Biochemist: The target is 12738_t:CDS:1 from Ambispora, possibly just one domain of it: MSDKTYNVLYKPDTPSSVIDKHEADFKAQGAKVVRNKLYKGLMVTMPEANFTVFSAQKDPHIDTIEADGEVKTQ

The starting binder is this nanobody, numbered sequentially along its chain: QVQLQESGGGLVQAGGSLRLSCAASGNTSSINVMGWYRQAPGKEREFVAGIADDDTLYADSVKGRFTISRDNAKNTVYLQMNSLKPEDTAVYYCAAILRGRLILYWGQGTQVTVSS

Modelled complex:
Amino acid sequence: MSDKTYNVLYKPDTPSSVIDKHEADFKAQGAKVVRNKLYKGLMVTMPEANFTVFSAQKDPHIDTIEADGEVKTQ
Amino acid sequence: QVQLQESGGGLVQAGGSLRLSCAASGNTSSINVMGWYRQAPGKEREFVAGIADDDTLYADSVKGRFTISRDNAKNTVYLQMNSLKPEDTAVYYCAAILRGRLILYWGQGTQVTVSS
């Protein structure tokens, strides 16, 4: 079992109520959620989120969702 | 307030095919995405396939063998499983997420057993 971390970026004009609902929904599924204060975003850590991410990608308020990938620093 | 009912599970020989169905009832107009998960004994539940509007998504382990489709008139999704292997043996669960929320709704599951 391994958790994955996803970075959810919202469009700048997204009402905070939308982000509040998404944060609550992720937490209800057992996710660890950190809300970004500098821009509208959520950092979500949970196991197996493929389907939830698939659904979130259809939300008109979400700009991008990226999984933390391998980043090689050279 | 949506209910999901799977059907079509059973016993099949390796190399065979099986078609699963998931019928949605209740507040079906609010369904955003539907899909399939599976759980083998002693293993974690894993994603299999999902469908939303024109888009589909497949787990790598089933690409090319499984096809998800949807009949919007019946609020039903299908999983066509071809070239079945013993490792596909699992309980298959239908799943849905409603618009505006990100909470998964689950069906009761249907057993698929692939014998060698």

How does it sit?

Structural biologist: Every structure and outcome here is a computational prediction, with no assay behind it. The nanobody lies against a mostly helical surface. CDR1, CDR2, part of CDR3 and the framework's Tyr37 and Phe47 surround the target's Phe51 and Phe54. CDR3 also reaches the target helix bearing His22, Asp25 and Phe26. Salt bridges join binder Asp55 to target Lys58 and binder Arg101 to target Asp25.

Biochemist: What happens when the binder takes I51V, A52I and L102S? Ile51 grazes the target's Phe54, Ala52 meets its Phe54 and Lys58, and Leu102 nestles among its His22, Phe26, Thr52, Ser55 and Ala56.

Structural biologist: The variant is predicted to bind more weakly, and has no reliable pose. Serine probably leaves leucine's pocket underfilled, though any of the swaps could be responsible.

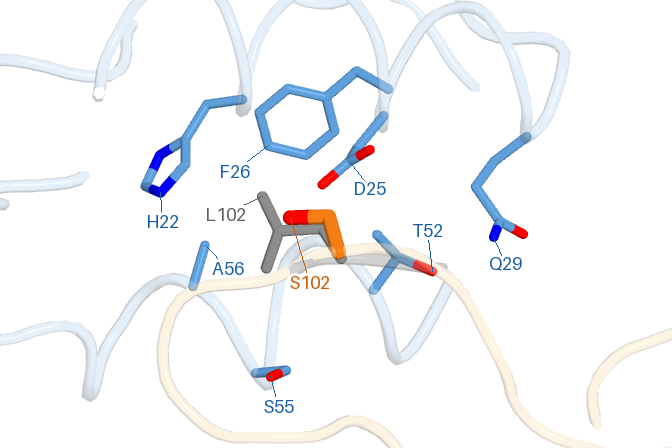
L102S near target His22, Phe26 and Thr52, with the old side chain gray, the new one orange and target residues blue. Dashes in these pictures mark polar contacts in a single prediction; the description keeps to bonds found in a majority of the models.

Biochemist: And G50A, A95L and I103V? Gly50 skims the target's Phe51 and Phe54, Ala95 rests on its Phe51, and Ile103 on its Asp25.

Structural biologist: Together they are predicted to diminish binding. The placement becomes uncertain; the two enlarged residues may crowd target Phe51.

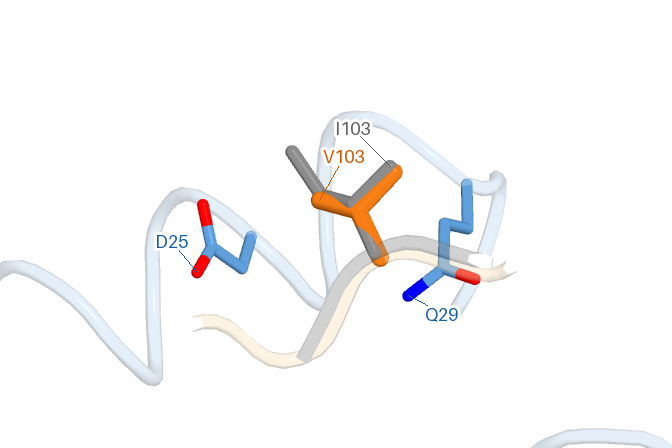
I103V beside target Asp25 and Gln29.

Biochemist: Suppose I51T, A52V and L102T, changing the CDR2 pair near target Phe54 and the leucine in the pocket.

Structural biologist: That too is predicted to bind more weakly, without a dependable pose. It again combines a bulkier residue 52 with a small, polar residue 102, so their effects cannot be separated.

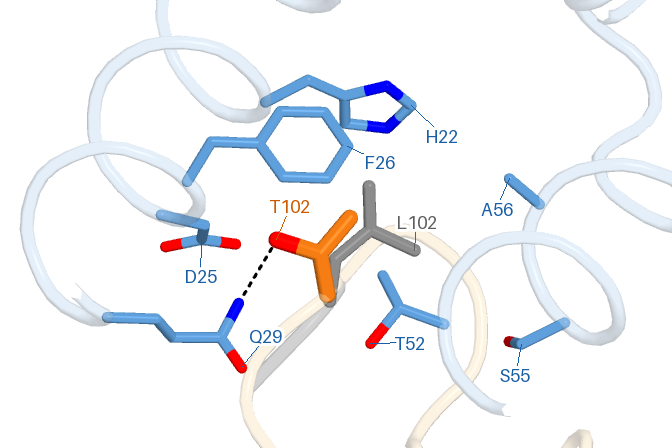
L102T among target His22, Phe26, Thr52 and Ala56.

Biochemist: What about N32D alone? In CDR1, Asn32 hydrogen-bonds to the side chain and backbone of target Ser55.

Structural biologist: It is predicted to diminish binding, and no clear pose emerges. Aspartate has a similar shape but lacks the amide's hydrogen-bond donor, which a backbone carbonyl would need.

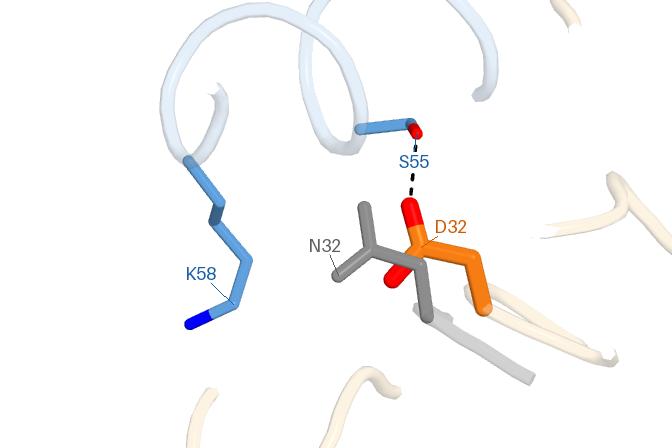
N32D with target Ser55 and Lys58.

Biochemist: And D55G? The binder's Asp55 leans on target Phe54 and pairs with target Lys58.

Structural biologist: This variant is predicted to bind more weakly. Its position is unresolved, but glycine can supply neither the charge nor the side-chain packing, a likely explanation.

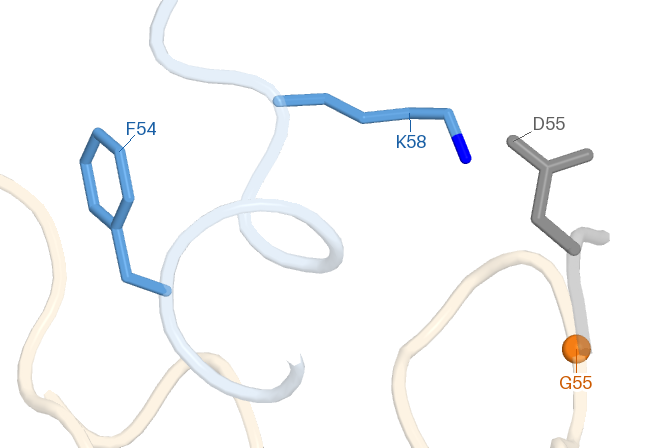
D55G next to target Phe54 and Lys58.

Biochemist: Take D55Y, T56K and I103K. Besides that aspartate, they replace Thr56, which brushes target Phe54, and Ile103, against target Asp25.

Structural biologist: The set is predicted to diminish binding, leaving no trustworthy pose. Removing an acid and adding a lysine near target Lys58 could be electrostatically unfavorable.

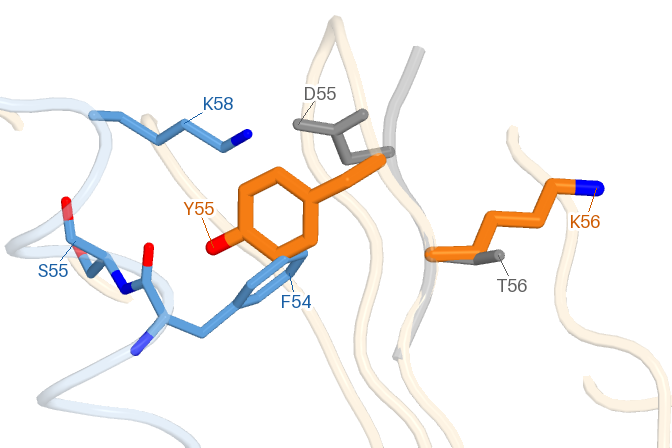
D55Y and T56K near target Phe54 and Lys58, with the variant laid onto the earlier design's pose.

Biochemist: How do V33A, D55F and I97V fare? Val33 touches the target's Phe51, Phe54 and Ser55, Ile97 its Phe51, Thr52 and Ser55, and Asp55 its Phe54 and Lys58.

Structural biologist: The variant is predicted to bind more weakly and cannot be placed with confidence. Thinner hydrophobic packing, the missing charge, or both may account for it.

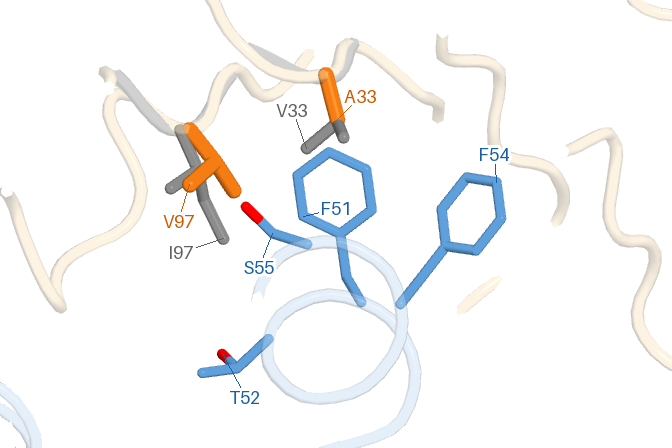
I97V and V33A by target Phe51, Thr52, Phe54 and Ser55, with the variant overlaid on the earlier design's pose.

Biochemist: What of T56V, I103F and L104I? Thr56 grazes target Phe54, Ile103 meets target Asp25, and Leu104 lies on target Phe51.

Structural biologist: They are predicted to boost binding greatly, and this variant becomes the incumbent. Each new residue keeps its predecessor's partner. Binder Arg101 gains contact with target Lys21, while framework Glu44 loses its hydrogen bond to the backbone of target Met1. The hydrophobic side chains may fit better, but the contacts don't explain so large a gain or single out a swap.

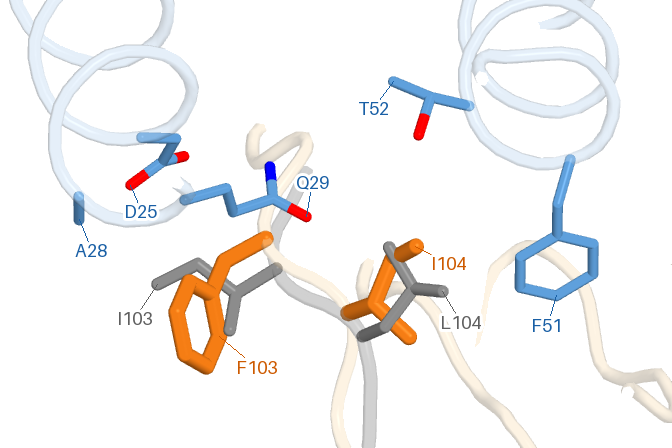
L104I and I103F with target Asp25, Gln29 and Phe51.

Biochemist: On that new incumbent, what does D55L do? Asp55 still contacts target Phe54 and Lys58.

Structural biologist: It is predicted to diminish binding sharply, with no settled pose. Leucine roughly matches aspartate in size, so the loss probably reflects the missing charge.

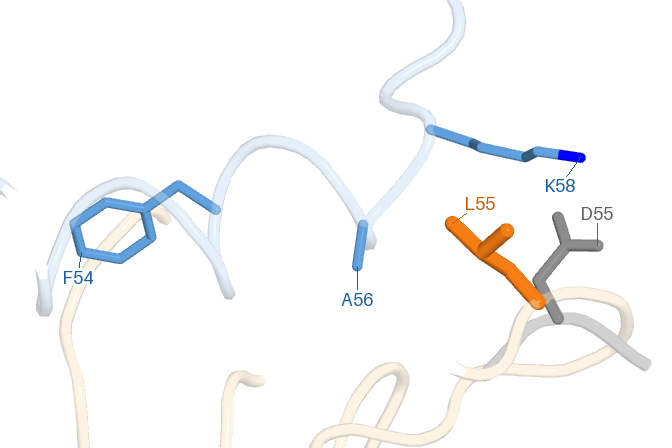
D55L near target Phe54 and Lys58.

Biochemist: And A52Y, L102Y and F103R? Ala52 sits against the target's Phe54 and Lys58, Leu102 among its His22, Phe26, Thr52 and Ala56, and Phe103 on its Asp25.

Structural biologist: The combination is predicted to bind far more weakly, and its pose is unreliable. Tyrosine may be too large at 52, or its hydroxyl poorly accommodated at 102.

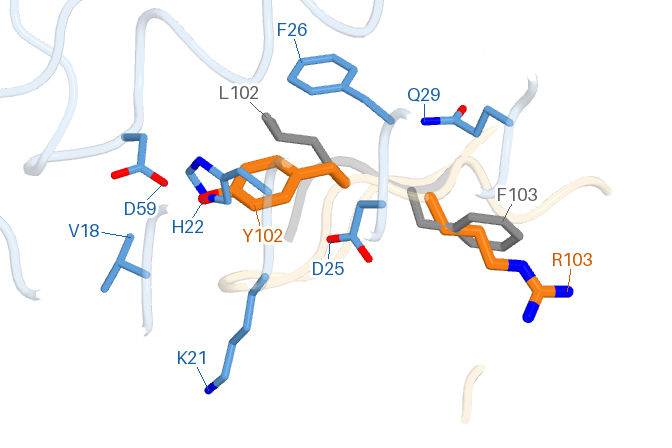
L102Y and F103R near target His22, Asp25 and Phe26, with the variant superimposed on the earlier design's pose.

Biochemist: What about G35A? Gly35, in CDR1, only just reaches target Phe51.

Structural biologist: That single methyl group is predicted to diminish binding severely. No convincing pose remains, which suggests that the target's ring needs the space glycine leaves.

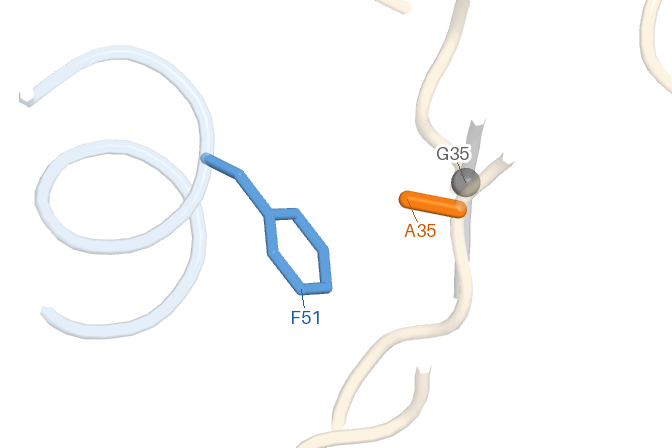
G35A beside target Phe51.

Biochemist: Consider V33H, I51T and A95Y. Val33 spans the target's Phe51, Phe54 and Ser55, Ile51 skims its Phe54, and Ala95 touches its Phe51.

Structural biologist: This variant is predicted to bind much more weakly. It has no dependable placement; perhaps two new rings overcrowd the space around target Phe51.

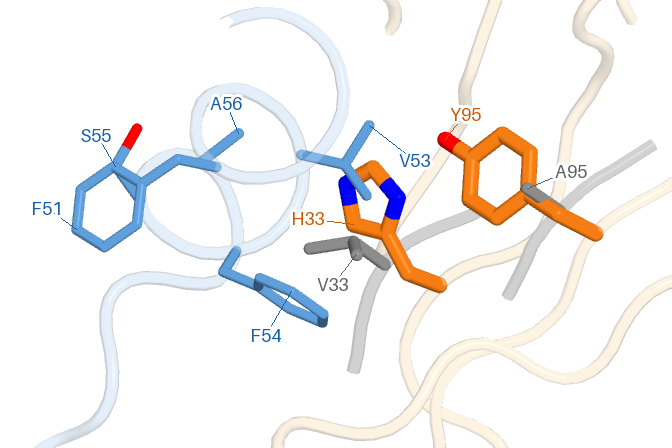
V33H and A95Y around target Phe51, Phe54 and Ser55.

Biochemist: And V33L, G35T and G50P? Val33 covers both of those target phenylalanines, while the glycines make glancing contact, Gly35 with Phe51 and Gly50 with both.

Structural biologist: They are predicted to diminish binding heavily, with the pose left uncertain. All add bulk, and proline could also distort the binder's strand.

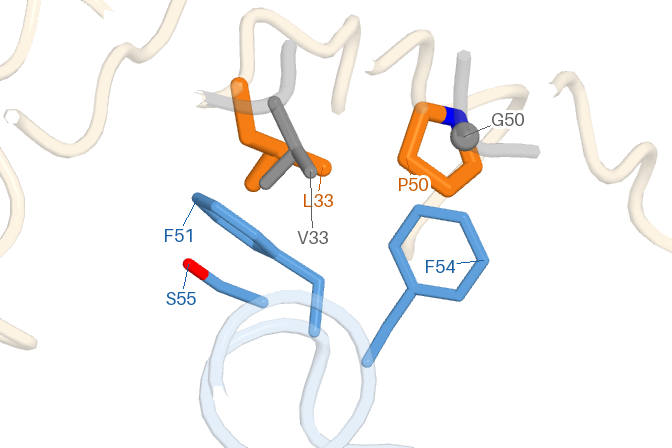
V33L and G50P by target Phe51, Phe54 and Ser55.

Biochemist: What if V33L comes alone, replacing the valine on target Phe51, Phe54 and Ser55?

Structural biologist: Even alone, it is predicted to bind far more weakly. Leucine keeps those partners, but binder Ala52 loses its packing against target Phe54. The longer side chain may hold that ring away from CDR2.

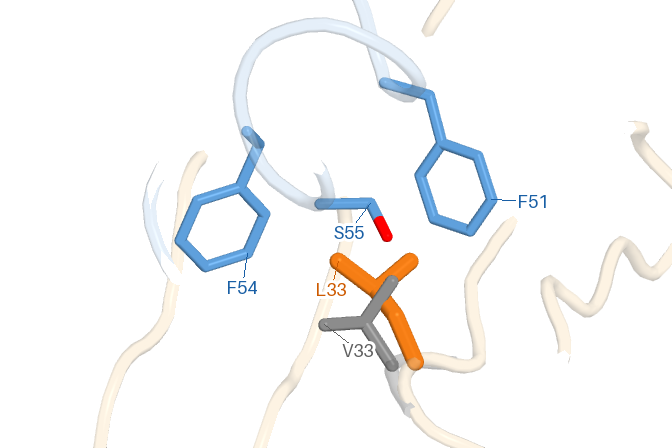
V33L against target Phe51, Phe54 and Ser55.

Biochemist: And D55F by itself, where the aspartate meets target Phe54 and Lys58?

Structural biologist: It is predicted to diminish binding steeply, with no credible pose. Glycine, leucine and phenylalanine each lose as single swaps despite their different sizes, pointing to a need for the salt bridge.

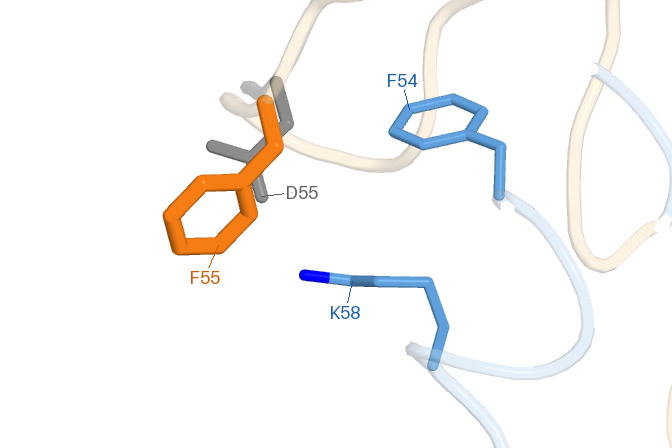
D55F beside target Phe54 and Lys58.

Biochemist: How about G35Y, L102A and F103Y? Gly35 skims target Phe51, Leu102 occupies the pocket by target His22 and Phe26, and Phe103 rests on target Asp25.

Structural biologist: The variant is predicted to bind much more weakly, and the pose shifts. Tyr35 now meets the target's Val53 and Ala56, Ala102 its His22, Phe26 and Phe54, and Tyr103 its Asp25, Ala28 and Gln29. However, binder Asn32 loses both hydrogen bonds to target Ser55, and binder Val33 leaves target Phe51. The new contacts apparently cannot replace the original fit.

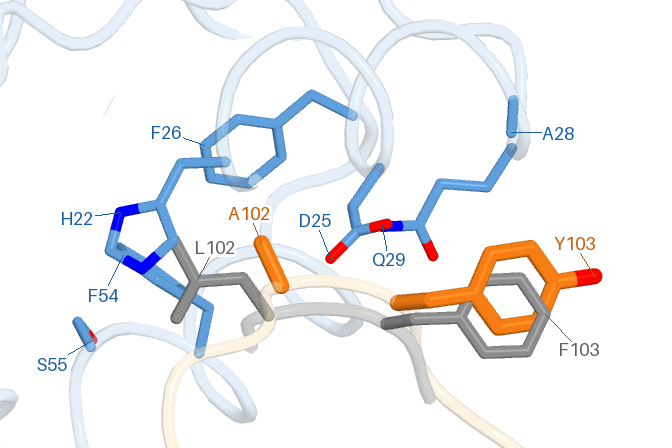
L102A and F103Y with target His22, Asp25, Phe26 and Gln29.

Biochemist: What do V33I, A95I and F103T give? Val33 and Ala95 both touch target Phe51, and Phe103 touches target Asp25.

Structural biologist: They are predicted to diminish binding substantially, and the placement is doubtful. Extra bulk around target Phe51 is again plausible, though the threonine may contribute.

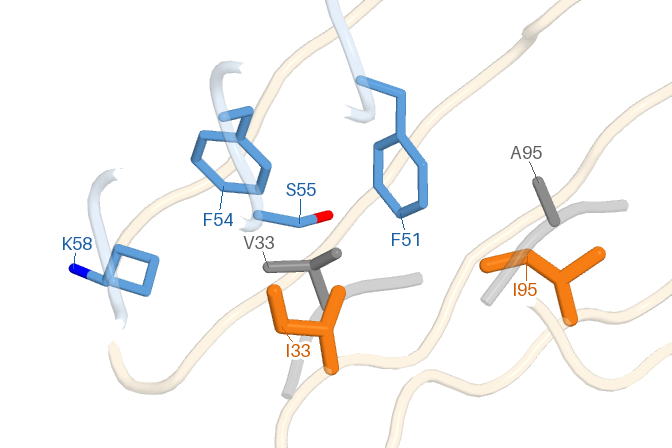
V33I and A95I near target Phe51 and Phe54.

Biochemist: And V56R, L102F and F103I? Val56 brushes target Phe54, Leu102 contacts the target's His22, Phe26, Thr52 and Ala56, and Phe103 its Asp25.

Structural biologist: This variant is predicted to bind more tightly and takes over as the incumbent. Phe102 keeps those pocket contacts and adds the target's Ser55 and Ile62. Arg56 still only grazes target Phe54, Ile103 stays on target Asp25, and binder Ile97 loses target Thr52. A nonpolar ring may fill the pocket more completely, but no variant isolates that swap.

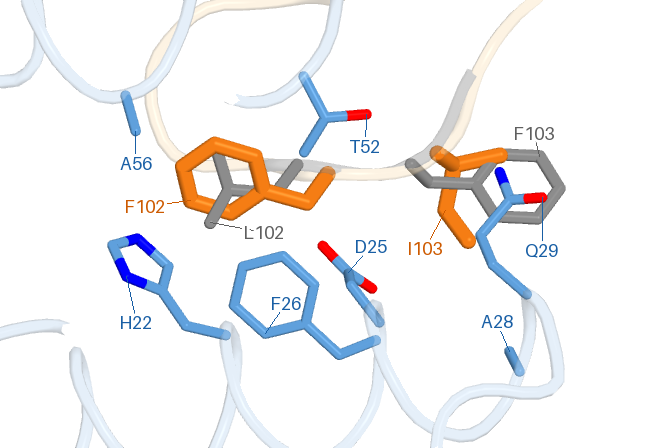
L102F and F103I among target His22, Asp25, Phe26, Thr52 and Ala56.

Biochemist: What about A52G? The binder's Ala52 lies against target Phe54 and Lys58.

Structural biologist: It is predicted to boost binding, making this the incumbent. Glycine hardly touches either residue. Binder Val33 now reaches target Lys58, while binder Asp55 packs less against that lysine but keeps the salt bridge. Removing the methyl may let the surfaces settle together, consistent with the losses in every variant that enlarged position 52.

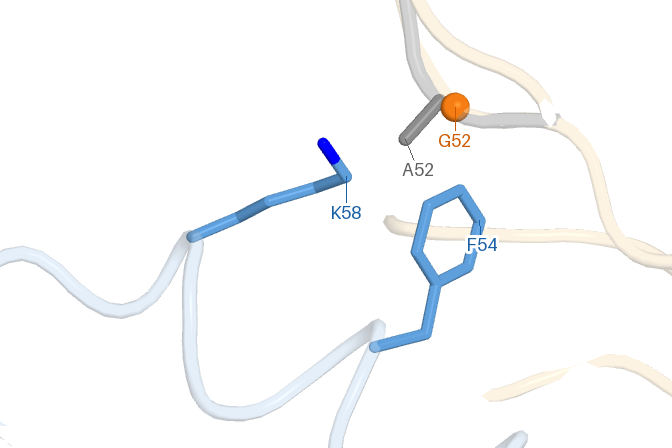
A52G next to target Phe54 and Lys58.

Biochemist: Which design is best overall?

Structural biologist: That one, with this sequence: QVQLQESGGGLVQAGGSLRLSCAASGNTSSINVMGWYRQAPGKEREFVAGIGDDDRLYADSVKGRFTISRDNAKNTVYLQMNSLKPEDTAVYYCAAILRGRFIIYWGQGTQVTVSS

It carries A52G, T56R, L102F and L104I relative to the start, with position 103 back at isoleucine. It is predicted to bind far more tightly than the starting design, and its interface is modelled with confidence.

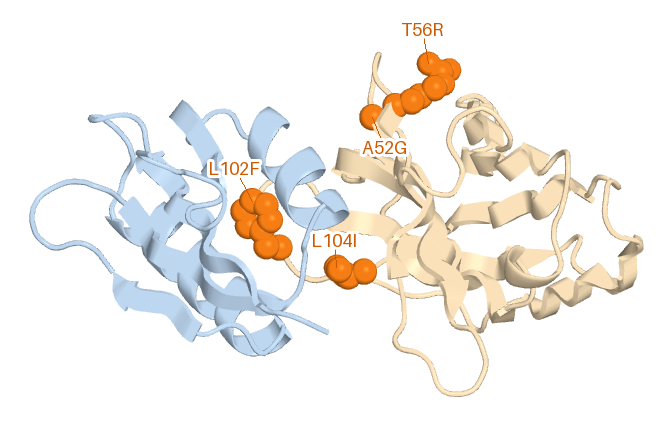
The whole final complex, with the target pale blue, the binder pale orange and side chains that differ from the start as orange spheres.

Biochemist: So what does this target want from a binder?

Structural biologist: The predictions favor a close hydrophobic cradle for the target's Phe51 and Phe54, formed by binder Val33, Tyr37, Phe47, Leu57, Ala95 and Ile97, with glycines at 35, 50 and 52 leaving room. They favor Asn32 hydrogen-bonding to target Ser55 and Asp55 pairing with target Lys58. In CDR3, the best design pairs Arg101 with target Asp25 and sets a large nonpolar residue, Phe102, into the pocket by target His22 and Phe26, its backbone bonded to target Asp25 and Gln29. Binder positions 56 and 103 seem more tolerant.

Single swaps argue against enlarging binder residue 33 or 35, putting an acid at 32, or removing the acid at 55. Less certainly, since those swaps came in groups, the predictions disfavor bulk at 50, 52 and 95, and small or hydroxyl-bearing side chains at 102.